Nanobody variants against a cyclophilin-like domain-containing protein

The starting design is a 118-residue nanobody with no reliably predicted position on its target, a cyclophilin-like domain-containing protein. All structures and effects on binding here are computed, not measured in a laboratory.

Target sequence: MELRLTIGDTVLTGSLVDNTTSHDFRALLPLTVTLRDYEETEKVCDLPRRLSTDDASTGLNPEVGDITYYAPWGNLAIFYRDFDYASGLVKLGHIDSGIRLFENATEEFTVTIDLVDEPTS

Starting binder: QVQLVESGGGLVQAGGSLRLSCAASGFTSSLIFMAWFRRAPGKEREFVAAINFRDDFTFYTDSVKGRFTISRDHAKNTVSLQMNSLRPEDTAVYYCATSTTRHRYDYWGQGTRVTVSA

Modelled complex:
């Protein structure tokens, strides 16, 4: 399942993993959010609602490019640096390329996240 | 003076239950988030459970789901951890913690020891 992340004129691609939480996240798309920096490791935003974490593994060592959901706060977190194991994080997906744009951003910025649709005849 | 005090630890046989409590005092702002962590001998501190005071949302690490219940007493400034079906691997010092930021915990209690015998 492929994602498109649009920041102004720049388009990044990513993918969703297959778990209960990522499926629930997919139901919110298309989604426009304002990302802000958190502790120089990730960009975060609130979501319109909490996501289900039933049947989802809830803990991971975030890696650069990981798109995650932090269940205790109910927010989206996109990592641009590796981080120690964090309980409560659920992997939703991964950004394939262009993650340095997140690392280099010093201000909040708006991102539109949607699915890469397959055309039908 | 900000203070978190745990209580309720002790020795219990496997399959038994314990209830831990954490009393918070000295905070000038409303608490918005509290969590329990534990440290087993020779291991790093690990997350156990959290409760978000904004909406009472609860979250548990996988190994305790279905066995532990975190709750708050709205009449007292306390958070509790009901631990059922205890196993020897639950043996640890249990700490309560609170955060003024998201997944970073700024205030910690001194801990209460839980020992689960076979």
């Amino acid at each position: 399942m492929e994602l498109r992340l649009t920041i102004g004129d720049t388009v990044l691609t990513g993918s969703l993993v297959d778990n209960t939480t990522s499926h629930d996240f997919r139901a919110l798309l298309p989604l426009t959010v304002t990302l802000r920096d958190y502790e120089e490791t990730e960009k975060v935003c609130d979501l319109p609602r909490r996501l289900s974490t039933d049947d989802a593994s809830t803990g991971l060592n975030p890696e650069v490019g990981d798109i995650t959901y932090y269940a205790p706060w109910g927010n989206l977190a996109i990592f641009y640096r590796d981080f120690d194991y964090a309980s409560g994080l659920v992997k939703l997906g991964h950004i394939d390329s262009g993650i340095r744009l997140f690392e280099n951003a010093t201000e909040e910025f708006t991102v539109t996240i949607d699915l890469v649709d397959e055309p039908t005849s | 003076q900000v203070q978190l005090v745990e209580s309720g630890g002790g020795l219990v046989q496997a399959g038994g239950s314990l209830r831990l409590s954490c009393a918070a005092s000295g905070f000038t702002s409303s608490l918005i988030f509290m969590a329990w962590f534990r440290r087993a001998p020779g291991k790093e501190r690990e997350f156990v459970a959290a409760i978000n005071f904004r909406d009472d949302f609860t979250f548990y690490t996988d190994s305790v789901k279905g066995r532990f219940t975190i709750s708050r007493d709205h009449a007292k400034n306390t958070v509790s951890l009901q631990m059922n079906s205890l196993r020897p691997e639950d043996t640890a010092v249990y700490y309560c913690a609170t955060s003024t930021t998201r997944h970073r915990y700024d205030y910690w209690g001194q801990g209460t020891r839980v020992t689960v015998s076979a």

Each trial alters the template, meaning the best binder so far. Numbering runs sequentially along each chain, not by an antibody scheme, and residues are the binder's unless labelled as the target's.

Q: Do aspartate in place of Phe57 and leucine in place of Phe59 in CDR2, with tyrosine in place of Arg104 in CDR3, cost any binding?

A: Yes, predicted binding falls. Neither design has a dependable pose, so contacts cannot say why.

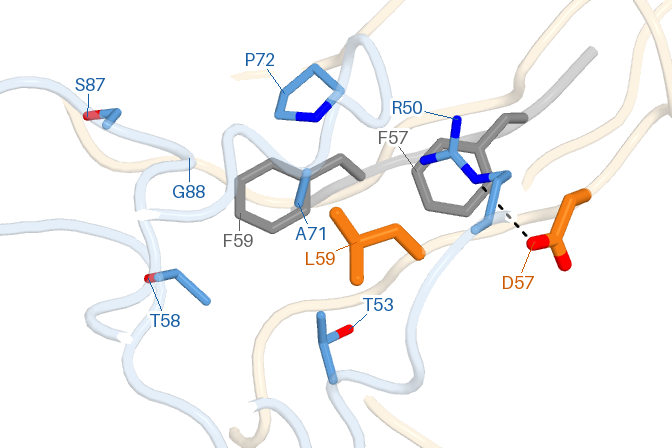
Aspartate in place of Phe57 and leucine in place of Phe59 near target Arg50 and Pro72, with old side chains gray, new ones orange and target residues blue. Only one of the repeated predictions is pictured each time, with dashes for its possible hydrogen bonds; the description keeps to bonds found in a majority of the models.

Q: Should I prioritize phenylalanine in place of Asp55 in CDR2?

A: No, expected binding drops. The binder's position remains uncertain, leaving the drop unexplained.

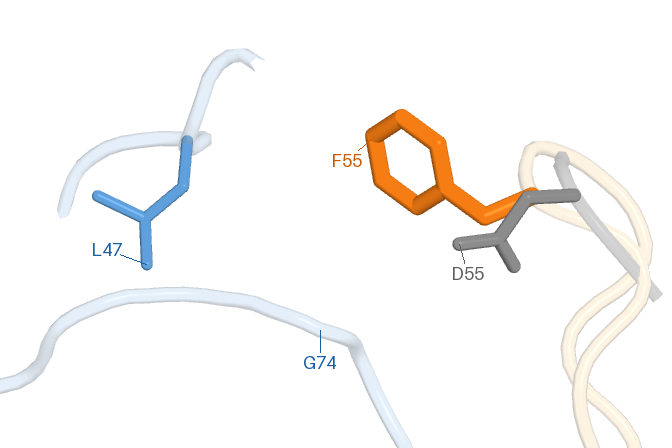
Phenylalanine in place of Asp55, overlaid near target Leu47 and Gly74.

Q: Would a variant with threonine in place of Phe57, leucine in place of Phe59 and glycine in place of CDR3's Tyr105 bind less well?

A: Yes, it is predicted to. Three aromatic rings go at once, and there is no trustworthy pose to show which matters.

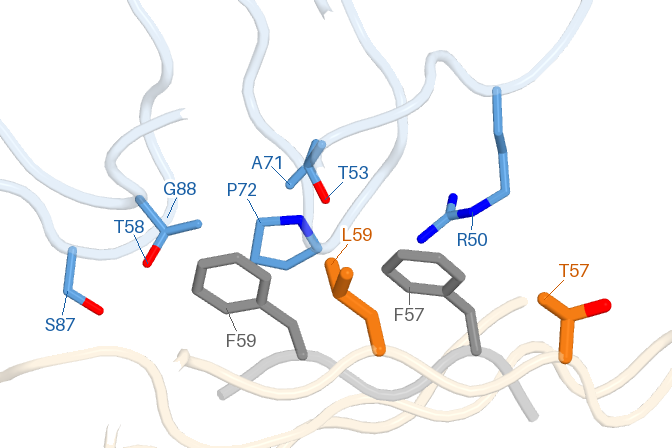
Threonine in place of Phe57 and leucine in place of Phe59 near target Arg50 and Pro72.

Q: Is there a cost to tyrosine in place of Ile32 and glycine in place of Phe33, both in CDR1?

A: No, modelled binding improves, and this becomes the template. The binder now has a defined pose: Tyr32 hydrogen-bonds to target Asp46 and rests against target Trp73, which Gly33 just grazes. Removing the bulky ring at 33 may make room for that tryptophan, though neither substitution is tested alone.

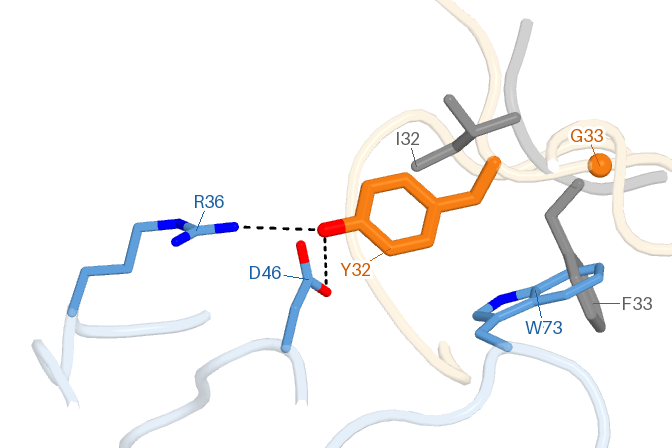
Tyrosine in place of Ile32 and glycine in place of Phe33, overlaid near target Asp46 and Trp73.

Q: Do tryptophan in place of Tyr32 and isoleucine in place of CDR2's Ala50 deserve priority?

A: Not particularly; predicted binding is about unchanged, so the template stays. Trp32 still meets target Trp73 but lacks the bond to target Asp46. Ile50 packs more fully against target Pro72 and Trp73, perhaps compensating.

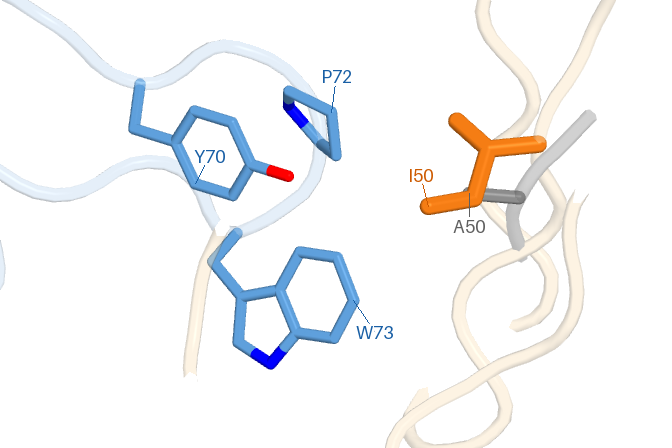
Isoleucine in place of Ala50 near target Pro72 and Trp73.

Q: Would isoleucine in place of Tyr32, arginine in place of Phe57 and isoleucine in place of CDR3's His103 weaken binding?

A: Yes, in the prediction. Ile32 loses the bond to target Asp46, and Arg57 brings positive charge beside target Arg50, probably repelling it. Ile103 trades a hydrogen bond to target Glu42 for wider packing that reaches target Phe79 and Phe83. The effects cannot be separated.

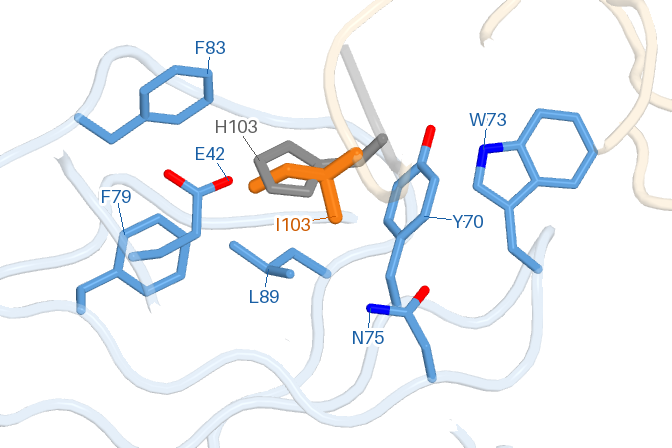
Isoleucine in place of His103 near target Glu42, Tyr70, Phe79 and Phe83.

Q: Do lysine in place of Tyr32 and phenylalanine in place of Tyr105 cost us anything?

A: No, computed binding holds, and the template is retained. Hydrogen bonds to target Asp46 and Tyr70 disappear, while both new residues still lean on target Trp73. That packing may matter more than either hydroxyl.

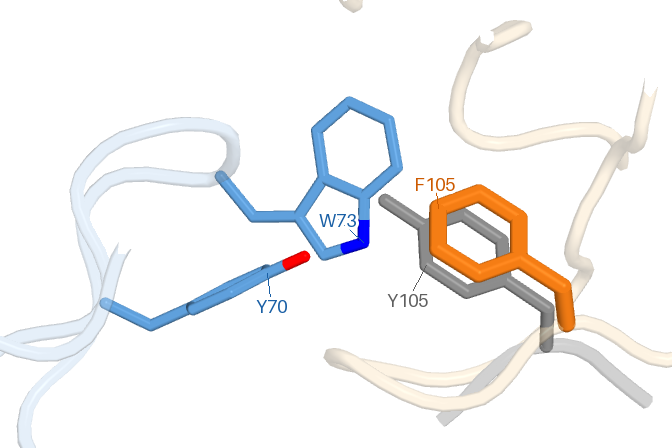
Phenylalanine in place of Tyr105 near target Tyr70 and Trp73.

Q: Should I favor tyrosine in place of Phe57 with lysine in place of Arg104?

A: There is no particular reason to; expected binding is similar, and neither is kept. Tyr57 stays against target Arg50 and adds a hydrogen bond to target Thr53. Lys104 gives up arginine's hydrogen bond to target Thr41 and salt bridge with target Glu42. Gain and loss may cancel.

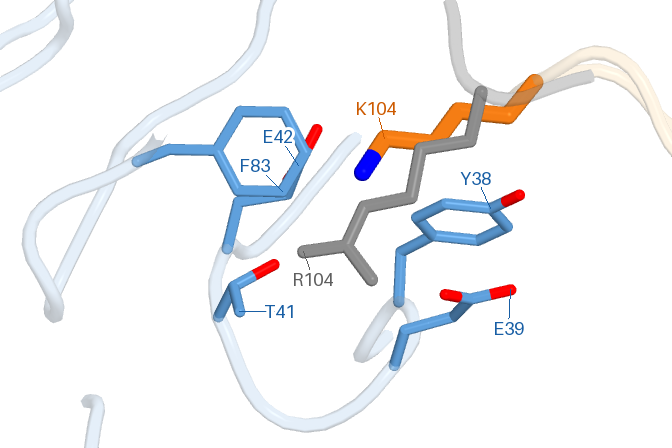
Lysine in place of Arg104 near target Tyr38, Thr41 and Glu42.

Q: Would methionine in place of Phe57 with isoleucine in place of His103 bind less well than the template?

A: Yes, modelled binding is weaker. In the template, Phe57 lies against target Arg50 and His103 bonds to target Glu42. The variant cannot be placed reliably, so the cause is unclear.

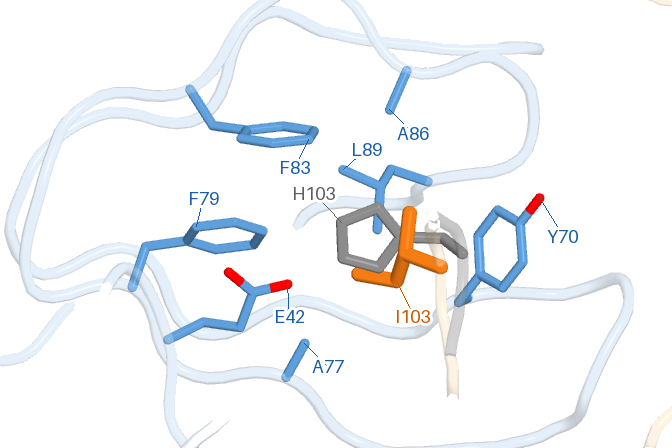
Isoleucine in place of His103 near target Glu42, Tyr70 and Leu89.

Q: Is binding sacrificed with alanine in place of Gly33 and glycine in place of Ala50?

A: Yes, predicted binding declines, and the pose becomes uncertain. Both original residues lightly brush target Trp73. Adding a methyl group at 33 could crowd it, while removing one at 50 could loosen the fit.

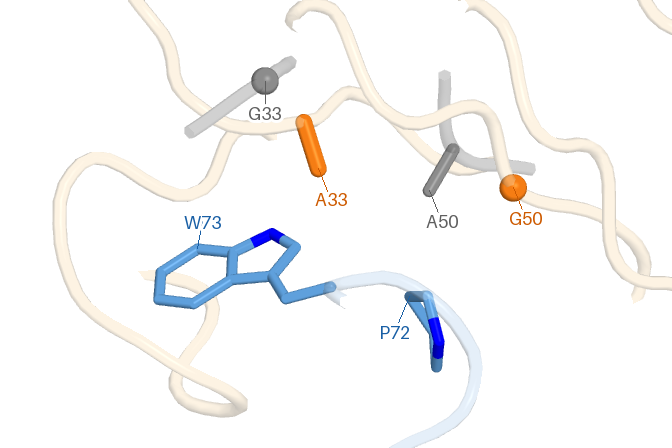
Alanine in place of Gly33 and glycine in place of Ala50 near target Pro72 and Trp73.

Q: Are phenylalanine in place of Ser99 and isoleucine in place of Arg102, both in CDR3, worth prioritizing?

A: Not especially; computed binding is about level, and the template stands. Phe99 touches target Trp73 as serine does. Ile102 removes a positive charge near target Arg36 and packs against target Tyr38 and Tyr70, but Tyr105 loses its packing on target Trp73, possibly offsetting this.

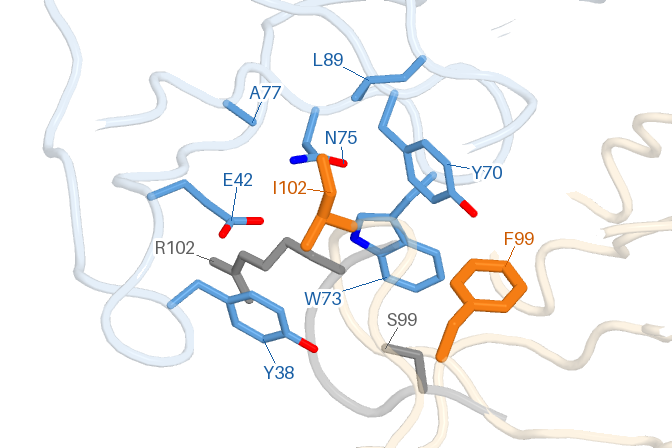
Phenylalanine in place of Ser99 and isoleucine in place of Arg102 near target Tyr38, Tyr70 and Trp73.

Q: Would tyrosine in place of Gly33 with arginine in place of His103 make a weaker binder?

A: Yes, a far weaker one by prediction, with no settled pose. Tyrosine may not fit beside target Trp73, and arginine may be too long for histidine's spot by target Glu42 and Tyr70.

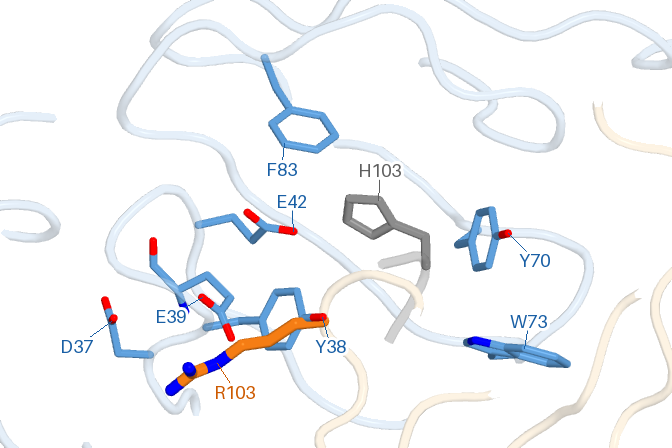
Arginine in place of His103, overlaid near target Glu42 and Tyr70.

Q: Does serine in place of Gly33 cost anything on its own?

A: Yes, expected binding falls, and the pose is again unreliable. Even a small side chain is disfavored here, suggesting that the approach to target Trp73 needs glycine's minimal size or backbone freedom.

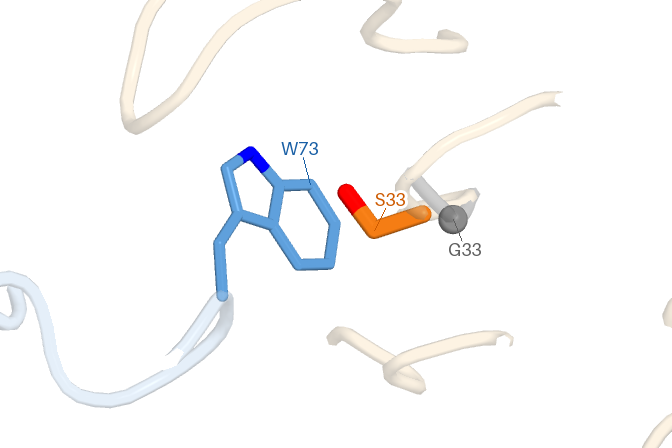
Serine in place of Gly33, overlaid near target Trp73.

Q: Should I prioritize glycine in place of Arg102 with valine in place of His103?

A: Yes, predicted binding rises greatly, and both enter the template. The like charge near target Arg36 is gone, and Gly102 makes a backbone hydrogen bond to target Trp73. Val103 bonds to target Glu42 through its backbone and extends histidine's packing on target Tyr70 to target Phe79 and Phe83. Although Arg104 loses its salt bridge with target Glu42, the smaller residues together seem to seat the loop better.

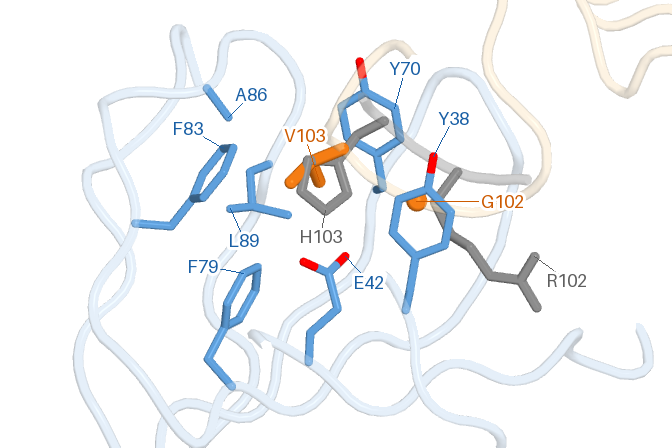
Glycine in place of Arg102 and valine in place of His103 near target Glu42, Tyr70, Phe79 and Phe83.

Q: Would the variant with asparagine in place of Ser99 bind less well?

A: No, it is predicted to bind better and becomes the template. Serine hydrogen-bonds to target Tyr38, whereas the longer asparagine bonds to target Trp73 while still packing against it. Thr101 also gains a bond to target Asn75. These plausibly outweigh losses such as Val103's bond to target Glu42.

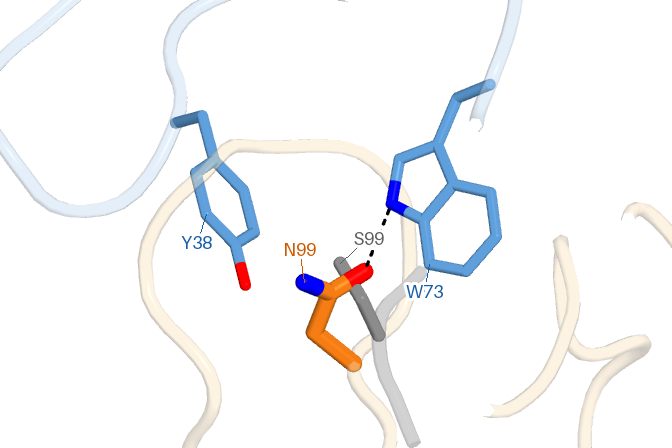
Asparagine in place of Ser99 near target Tyr38 and Trp73.

Q: Do alanine in place of Tyr105 and lysine in place of Asp106, in CDR3, carry a cost?

A: Yes, modelled binding weakens. Lys106 turns a like-charge approach to target Glu39 into a salt bridge, but Ala105 abandons target Tyr70 and Trp73, and Asn99 loses its bond to the latter. Losing the ring probably outweighs the better charge match.

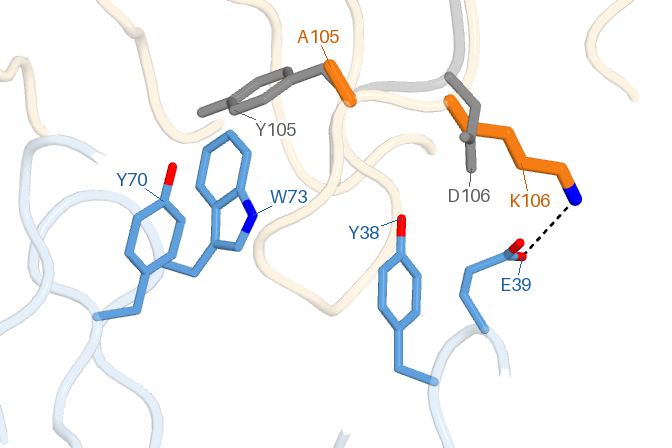
Alanine in place of Tyr105 and lysine in place of Asp106 near target Glu39, Tyr70 and Trp73.

Q: Should I give priority to isoleucine in place of Tyr32, serine in place of CDR2's Asn52 and glycine in place of CDR3's Thr101?

A: Yes, expected binding rises, and all three are kept. Ile32 stays against target Trp73 without tyrosine's bonds to target Arg36 and Asp46. Ser52 bonds to target Arg50 instead of the backbone of target Pro72 and Trp73, and Arg54 takes up a bond to that tryptophan's backbone. Gly101 retains only threonine's backbone bond to target Asn75. These exchanges do not clearly explain the gain.

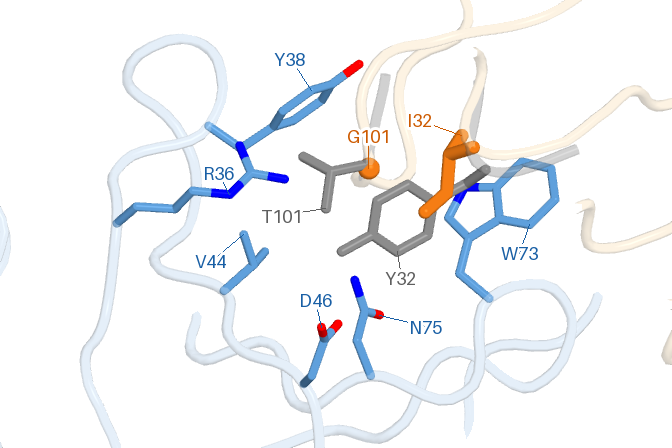
Isoleucine in place of Tyr32 and glycine in place of Thr101 near target Arg36, Trp73 and Asn75.

This last template is the best overall, with a confidently modelled interface and far better predicted binding than the start.

Final binder: QVQLVESGGGLVQAGGSLRLSCAASGFTSSLIGMAWFRRAPGKEREFVAAISFRDDFTFYTDSVKGRFTISRDHAKNTVSLQMNSLRPEDTAVYYCATNTGGVRYDYWGQGTRVTVSA

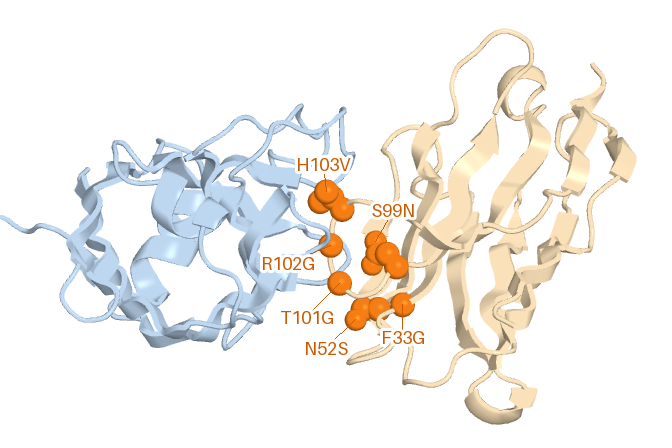
The final complex, with the target pale blue, the binder pale orange and side chains that differ from the start as orange spheres.

The predictions favor a binder that surrounds target Trp73, here with Ile32, Ala50, a hydrogen-bonding Asn99 and an aromatic ring at 105. Position 32 appears tolerant, whereas 33 prefers glycine to everything else tried. In CDR3, they favor glycines at 101 and 102 that bond through the backbone, followed by a compact valine against target Tyr70, Phe79, Phe83, Ala86 and Leu89.

Around this core, Ser52, Asp55 and an aromatic residue at 57 engage target Arg50, Phe59 covers target Pro72, and Arg104 pairs with target Glu39. The predictions argue against a side chain at 33 or phenylalanine at 55. Less certainly, since these substitutions come in combinations, they also disfavor arginine at 103 and removing the rings at 57, 59 or 105.